The target is an SRPBCC family protein from Chloroflexota.

Target sequence: MPTVEYRIEINRPLIEVFRMATDYDNLSDWQPDTTAVNMISADPIRPGTMLTIERRFMGRRTVVNVDIVDFQRNKLVEWRGAHGGFRYHRVTEFSSGGGSTVIVDKLNVNVGWIRFWYAPFVSAALKSQVSKEWENLKQRLESGAGMRG

Starting minibinder sequence: SRPLSEEDEARLESLQARAYEAGKAGDPGSTEEIIDLLEQIRDIYADAADGNDENAFEKDFNQAMIDKFRAQ

Predicted structure:
């Protein structure tokens, strides 16, 4: 079972970083492979919130069904997701680092026993995608005045 | 959907084990070997893809992996 862990520090306040990172309707602003998000509810995000995320993965358009398992404001987001035979479990932790924000993102992917041999390739692709997405968020937030314009 | 033959399944198992080990090693020198293994796997699924959506998916997924390795 592949596991991806990524740690990043963003030189912006925790409240600002968490808000942008969990603004699911606008994920495509910093996630180029995310093409659409459909929130099942317009209410505040909470455990039990369901949504779908349409994204490009391995050259294919996929729709990931996402279930929010835990949502702690300015601290933690946990979700489980699925598409096809792939299952995902992601925990993203946020903390303050002396005026900045530290994010630790852990993604587990279960590719199934039949497709076990895909594991190193899926893990590598997801690590690249996850790191690129967080680095895009960092750049966007740290350069905000010019980019938000 | 049409199942792969027993011979195809045995060949896939061998190729997939080799691809797994090469991919797990992560050695840049293994890129050419990985592409070759993935191409053989893709071709087995391609030969069995007519009228079989599952085998067509496996063909396409392997092609996507090949493309990523070639783009590196």
């Amino acid at each position: 079972m592949p596991t991806v862990e990524y740690r990043i520090e963003i030189n912006r306040p925790l409240i600002e970083v968490f808000r942008m990172a969990t603004d699911y309707d606008n994920l495509s602003d910093w996630q180029p492979d995310t093409t659409a998000v459909n929130m099942i509810s317009a209410d505040p995000i909470r455990p039990g919130t369901m949504l779908t995320i349409e994204r490009r993965f391995m050259g294919r358009r996929t729709v990931v069904n996402v279930d929010i398992v835990d949502f702690q404001r300015n601290k933690l987001v946990e979700w489980r997701g699925a598409h096809g035979g792939f299952r995902y479990h992601r925990v993203t932790e946020f903390s303050s680092g002396g005026g900045s924000t530290v994010i630790v993102d852990k993604l587990n992917v279960n590719v199934g026993w039949i497709r076990f041999w895909y594991a190193p390739f899926v893990s590598a692709a997801l690590k690249s995608q996850v790191s690129k997405e967080w680095e895009n968020l960092k750049q966007r937030l740290e350069s905000g005045a010019g980019m938000r314009g | 959907s049409r199942p792969l033959s027993e011979e195809d399944e045995a060949r896939l198992e061998s190729l997939q084990a080799r691809a797994y080990e090469a991919g797990k090693a992560g050695d840049p020198g293994s890129t050419e070997e990985i592409i070759d293994l993935l191409e053989q796997i893709r071709d087995i699924y391609a030969d069995a893809a007519d009228g079989n959506d599952e085998n067509a998916f496996e063909k396409d997924f392997n092609q996507a992996m090949i493309d990523k390795f070639r783009a590196q």

All structures and binding effects here are computed predictions that only experiments could confirm.

## Mutant 1: Q16->I

What would you expect the binder swap Q16->I to do to binding strength, if anything?

It is predicted to weaken it greatly. In the starting design, Q16 on the first helix lies against target W117. With isoleucine, the complex cannot be modelled reliably, so the new contacts are unknown. A side chain that branches near the backbone may fit poorly beside that tryptophan. The starting design remains the reference, on which the next mutant is built.

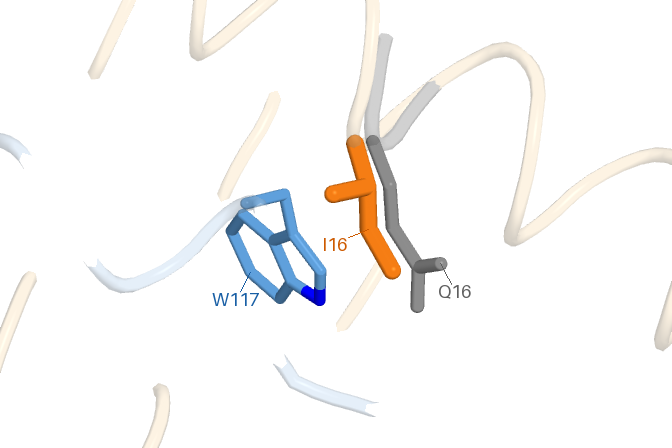
Q16->I overlaid on the reference pose, with the old side chain gray, the new one orange and target W117 blue. Here and below, any dashes link polar atoms that lie close in one sampled model; the text counts only contacts that most of the models share.

## Mutant 2: A64->G

What consequence does A64->G have for binding?

Predicted binding becomes stronger. Binder A64, on the third helix, rests against target M58, whereas glycine only grazes it. Less contact does not itself explain a gain, and glycine usually destabilizes helices, but removing the methyl group may give M58 room to settle. This mutant becomes the reference.

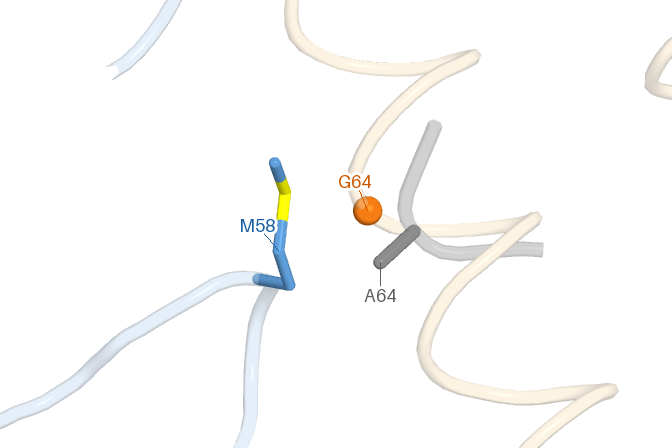
A64->G beside target M58.

## Mutant 3: F61->V

Would F61->V leave the binder holding the target any differently from the reference?

Yes, far more weakly, by prediction. From the third helix, binder F61 reaches target F57, M58, F86, Y118 and V122. Valine keeps only Y118, probably leaving this hydrophobic pocket underfilled. A new salt bridge between binder E54 and target R115 does not make up the loss, and the swap is dropped.

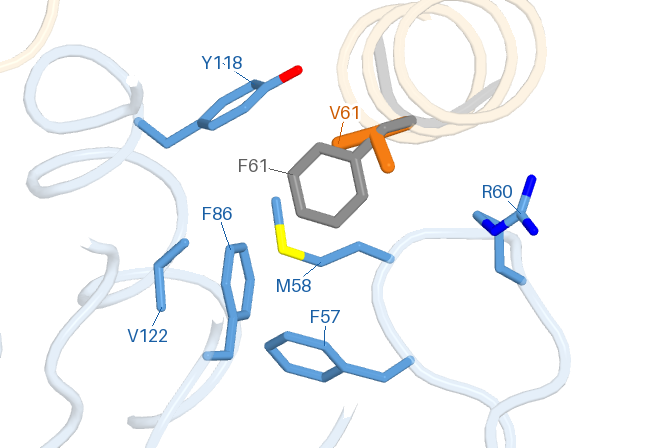
F61->V among target F57, M58, R60, F86, Y118 and V122.

## Mutant 4: G64->D

Does G64->D weaken the interaction?

Yes, the modelled interaction weakens sharply. Binder G64 just brushes target M58, and the aspartate mutant has no dependable bound structure. With glycine outperforming alanine here, the likely problem is added bulk, compounded by a charge beside a nonpolar methionine. The reference keeps G64.

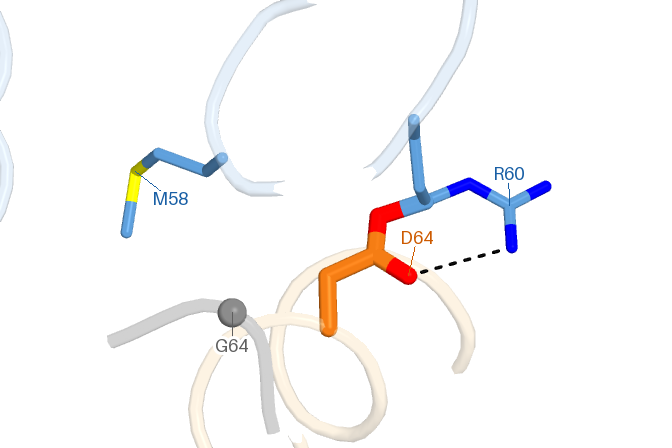
G64->D near target M58 and R60.

## Mutant 5: D50->P

Does D50->P hurt or help binding?

Neither: predicted binding is about the same. Position 50 lies in a binder loop, where neither residue makes lasting contact with the target. The loop apparently tolerates both the lost charge and proline's stiffer backbone. The swap is not carried forward.

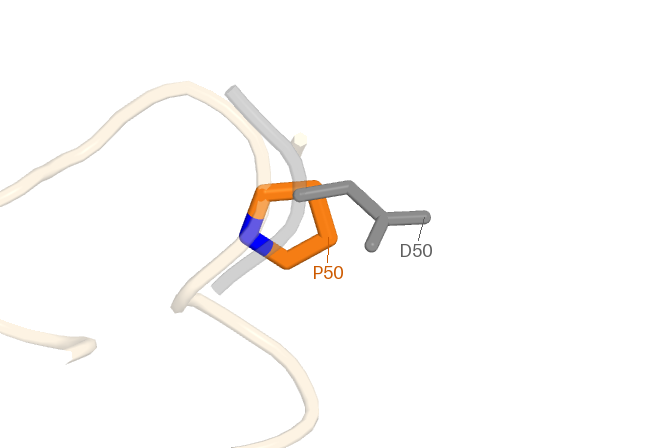
D50->P, with no target residue near enough to show.

## Mutant 6: I41->L

Is I41->L bad news for binding?

Yes, predicted binding suffers badly. At this position on the binder's second helix, both isoleucine and leucine meet target W117, but binder N62 loses its own contact with that tryptophan in the mutant. The two side chains are the same size, so the different branching may disturb the fit around the ring. I41 stays.

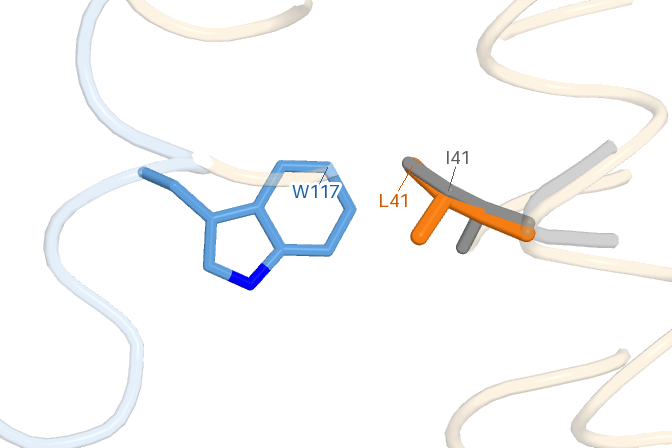
I41->L beside target W117.

## Mutant 7: I34->A

What effect, if any, would you expect from I34->A?

The prediction is much weaker binding. Binder I34, on the second helix, presses against target F121. The alanine mutant cannot be placed on the target with confidence, but a lone methyl group plausibly covers too little of that aromatic ring. The reference is unchanged.

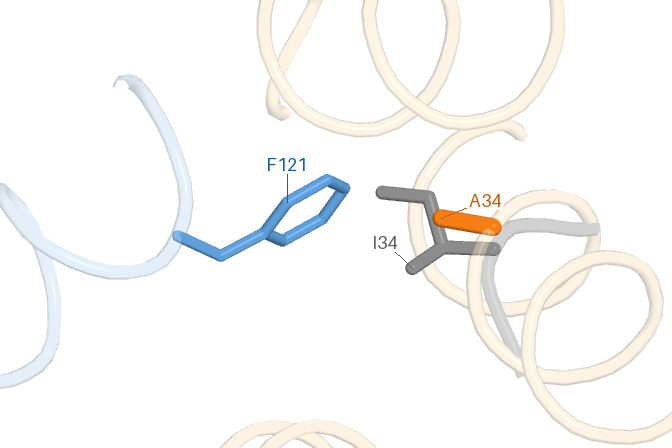
I34->A overlaid on the reference pose, beside target F121.

## Mutant 8: I34->L

What follows for binding from I34->L?

Computed binding becomes far weaker. Leucine preserves the size and hydrophobicity of the isoleucine that meets target F121, yet no trustworthy complex emerges. Together with the alanine result, this suggests that the site depends on isoleucine's particular shape. I34 is retained.

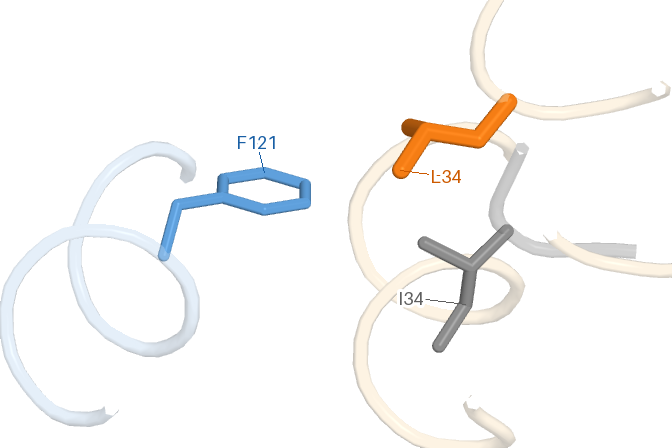
I34->L next to target F121.

## Mutant 9: Y20->W

Would a binder carrying Y20->W bind any differently from the reference?

Yes, it is predicted to bind much more weakly. Binder Y20, on the first helix, spans target F116, W117 and P120. Tryptophan is also aromatic, but its larger double ring may not fit the same space; the mutant's placement is too uncertain to tell. The swap is set aside.

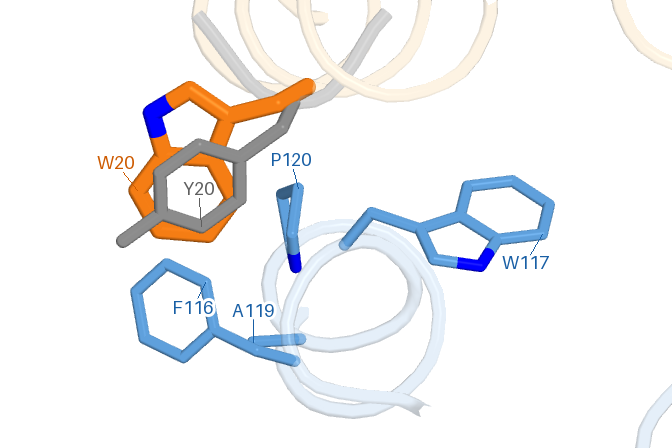
Y20->W with target F116, W117, A119 and P120.

## Mutant 10: G23->V

Does G23->V loosen the binder's hold?

Yes, the predicted hold loosens greatly. Binder G23, on the first helix, skims target P120 and F121, while valine leaves the binding arrangement unresolved. A light glycine contact may mark a place where the helix passes too close to the target to accept a bulky side chain. G23 stays.

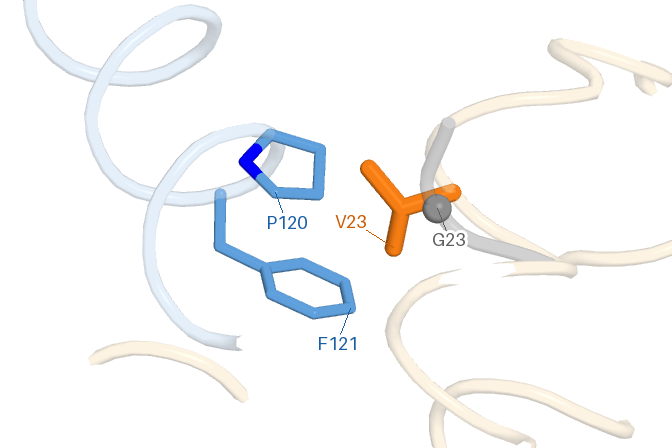
G23->V overlaid on the reference pose, near target P120 and F121.

## Mutant 11: F69->V

Would you say F69->V hurts or helps?

It helps predicted binding. Binder F69, late in the third helix, leans on target F121, which valine touches only lightly. The hydrogen bond from binder N62 to target Y118 also disappears. These losses do not explain the gain, though a smaller residue might ease crowding around F121. This mutant becomes the reference, carrying G64 and V69.

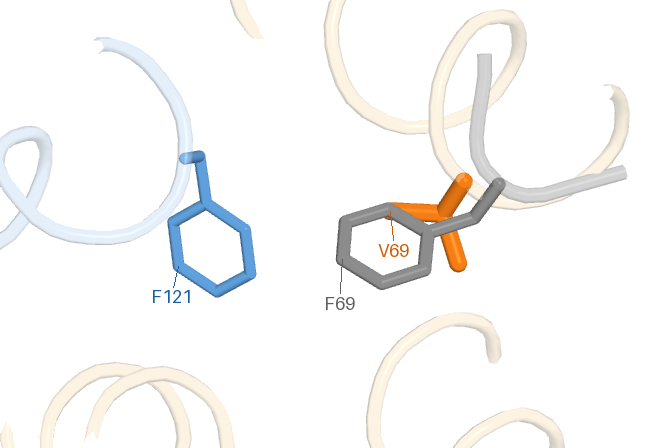
F69->V beside target F121.

## Mutant 12: E6->A/K68->F

Does E6->A/K68->F spell trouble for binding?

No, predicted binding improves. Binder position 6, on the first helix, has no persistent target contact before or after. On the third helix, the reference's K68 only grazes target M58 and A125, whereas phenylalanine lies against target A124, A125 and S128. Meanwhile, binder F61 loses contact with target F57.

The small side chains on that target helix plausibly offer a shelf for a flat ring, although neither swap is tested alone, so the credit cannot be assigned. Both enter the reference.

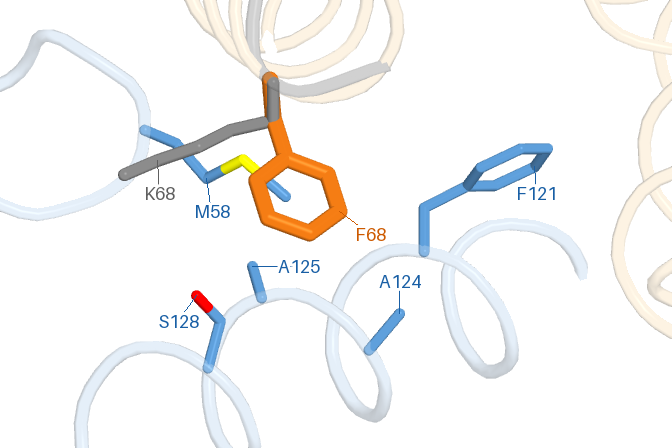
K68->F with target M58, F121, A124, A125 and S128.

## Mutant 13: Q16->V/I41->F

How would you expect Q16->V/I41->F to affect binding strength?

A large drop is predicted. Binder Q16 and I41 both flank target W117 in the reference, and the double mutant gives no reliable picture of its contacts. Either swap could be responsible, since earlier changes at each position also fared badly. Neither is kept.

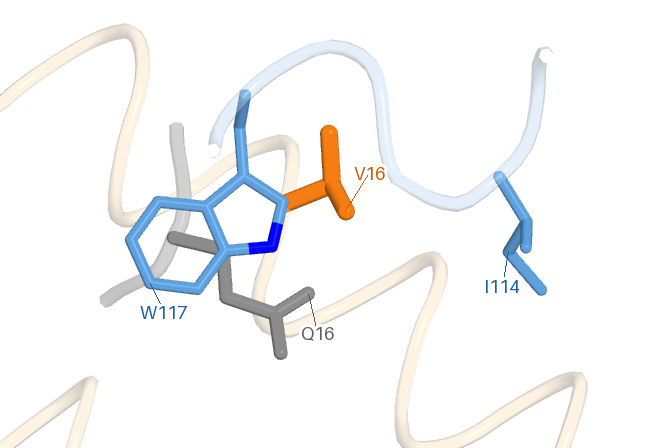
Q16->V near target I114 and W117.

## Mutant 14: G23->Q/F68->K

What does G23->Q/F68->K mean for binding?

Modelled binding becomes much weaker. Binder Q23 engages target P120 and F121 more fully than glycine does, while K68 trades the ring's contacts with target A124, A125 and S128 for glancing ones with M58 and A125. Binder N62 regains its hydrogen bond to target Y118, and binder F57 loses contact with target R60.

Crowding at position 23, loss of the ring at 68, or both could account for the drop. The reference keeps G23 and F68.

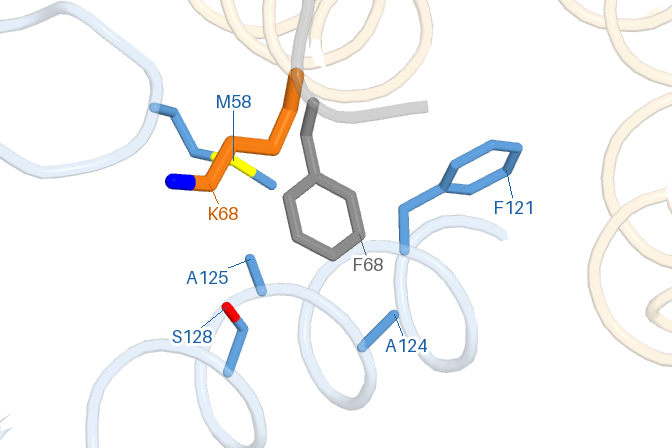
F68->K with target M58, F121, A124, A125 and S128.

## Mutant 15: F61->L

Would F61->L change how tightly the binder holds on?

Yes, its computed grip is far weaker. Binder F61 contacts target M58, F86, Y118 and V122 in the reference, but leucine, like valine before it, retains only Y118. Hydrophobicity alone seems insufficient without the ring's reach and breadth. F61 stays.

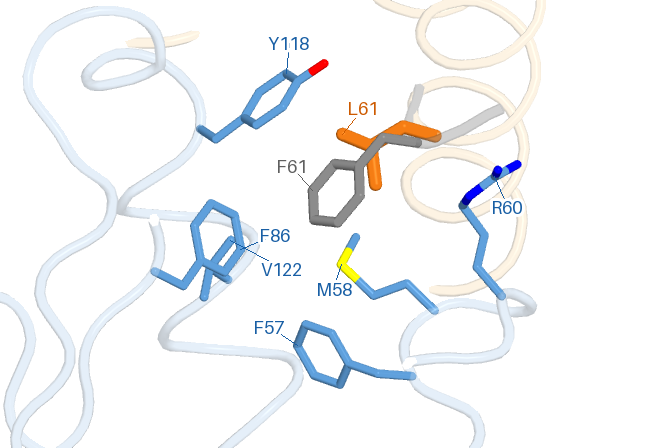
F61->L among target F57, M58, R60, F86, Y118 and V122.

## Mutant 16: M65->W

Does M65->W weaken the interaction with the target?

Yes, severely, according to the prediction. Binder M65, on the third helix, nestles among target M58, W117, Y118 and F121. No convincing complex is found with tryptophan, whose rigid bulk probably cannot follow the contours that flexible methionine does. The swap is discarded.

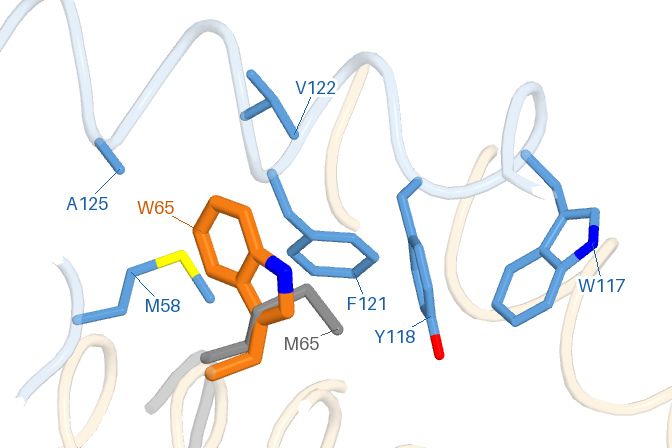
M65->W among target M58, W117, Y118, F121, V122 and A125.

## What this target wants from a binder

The best design overall is mutant 12, which carries E6->A/A64->G/K68->F/F69->V. It is predicted to bind far better than the start, and its interface is modelled with confidence.

Final sequence: SRPLSAEDEARLESLQARAYEAGKAGDPGSTEEIIDLLEQIRDIYADAADGNDENAFEKDFNQGMIDFVRAQ

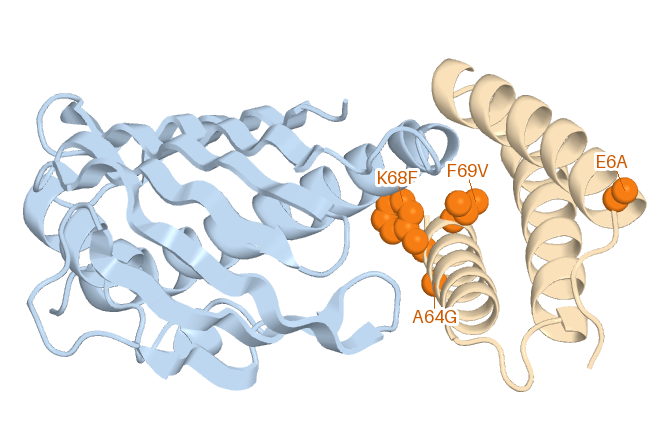
The final complex, with the target pale blue, the binder pale orange and side chains that differ from the start as orange spheres.

The predictions favor a closely fitted, mostly hydrophobic surface around target W117 and F121. Binder Q16, Y20, L38, I41 and N62 surround W117, I34 and V69 meet F121, and A19 and M65 touch both. Position 61 does best with phenylalanine, which reaches target M58, F86, Y118 and V122. Binder E58 and D60 add salt bridges to target R115 and R60, respectively, though no swap tests their value.

The predictions also favor glycine at binder positions 23 and 64, and valine over phenylalanine at 69. An aromatic ring at 68 appears to suit the target's small helical residues, on the evidence of paired swaps only.

They argue against shrinking binder F61 or I34, enlarging Y20, G23 or M65, placing aspartate at 64, and putting a branched hydrophobic residue at 16. Even leucine for isoleucine at 34 or 41 is strongly disfavored, so a side chain here appears to need a matching shape as well as suitable chemistry.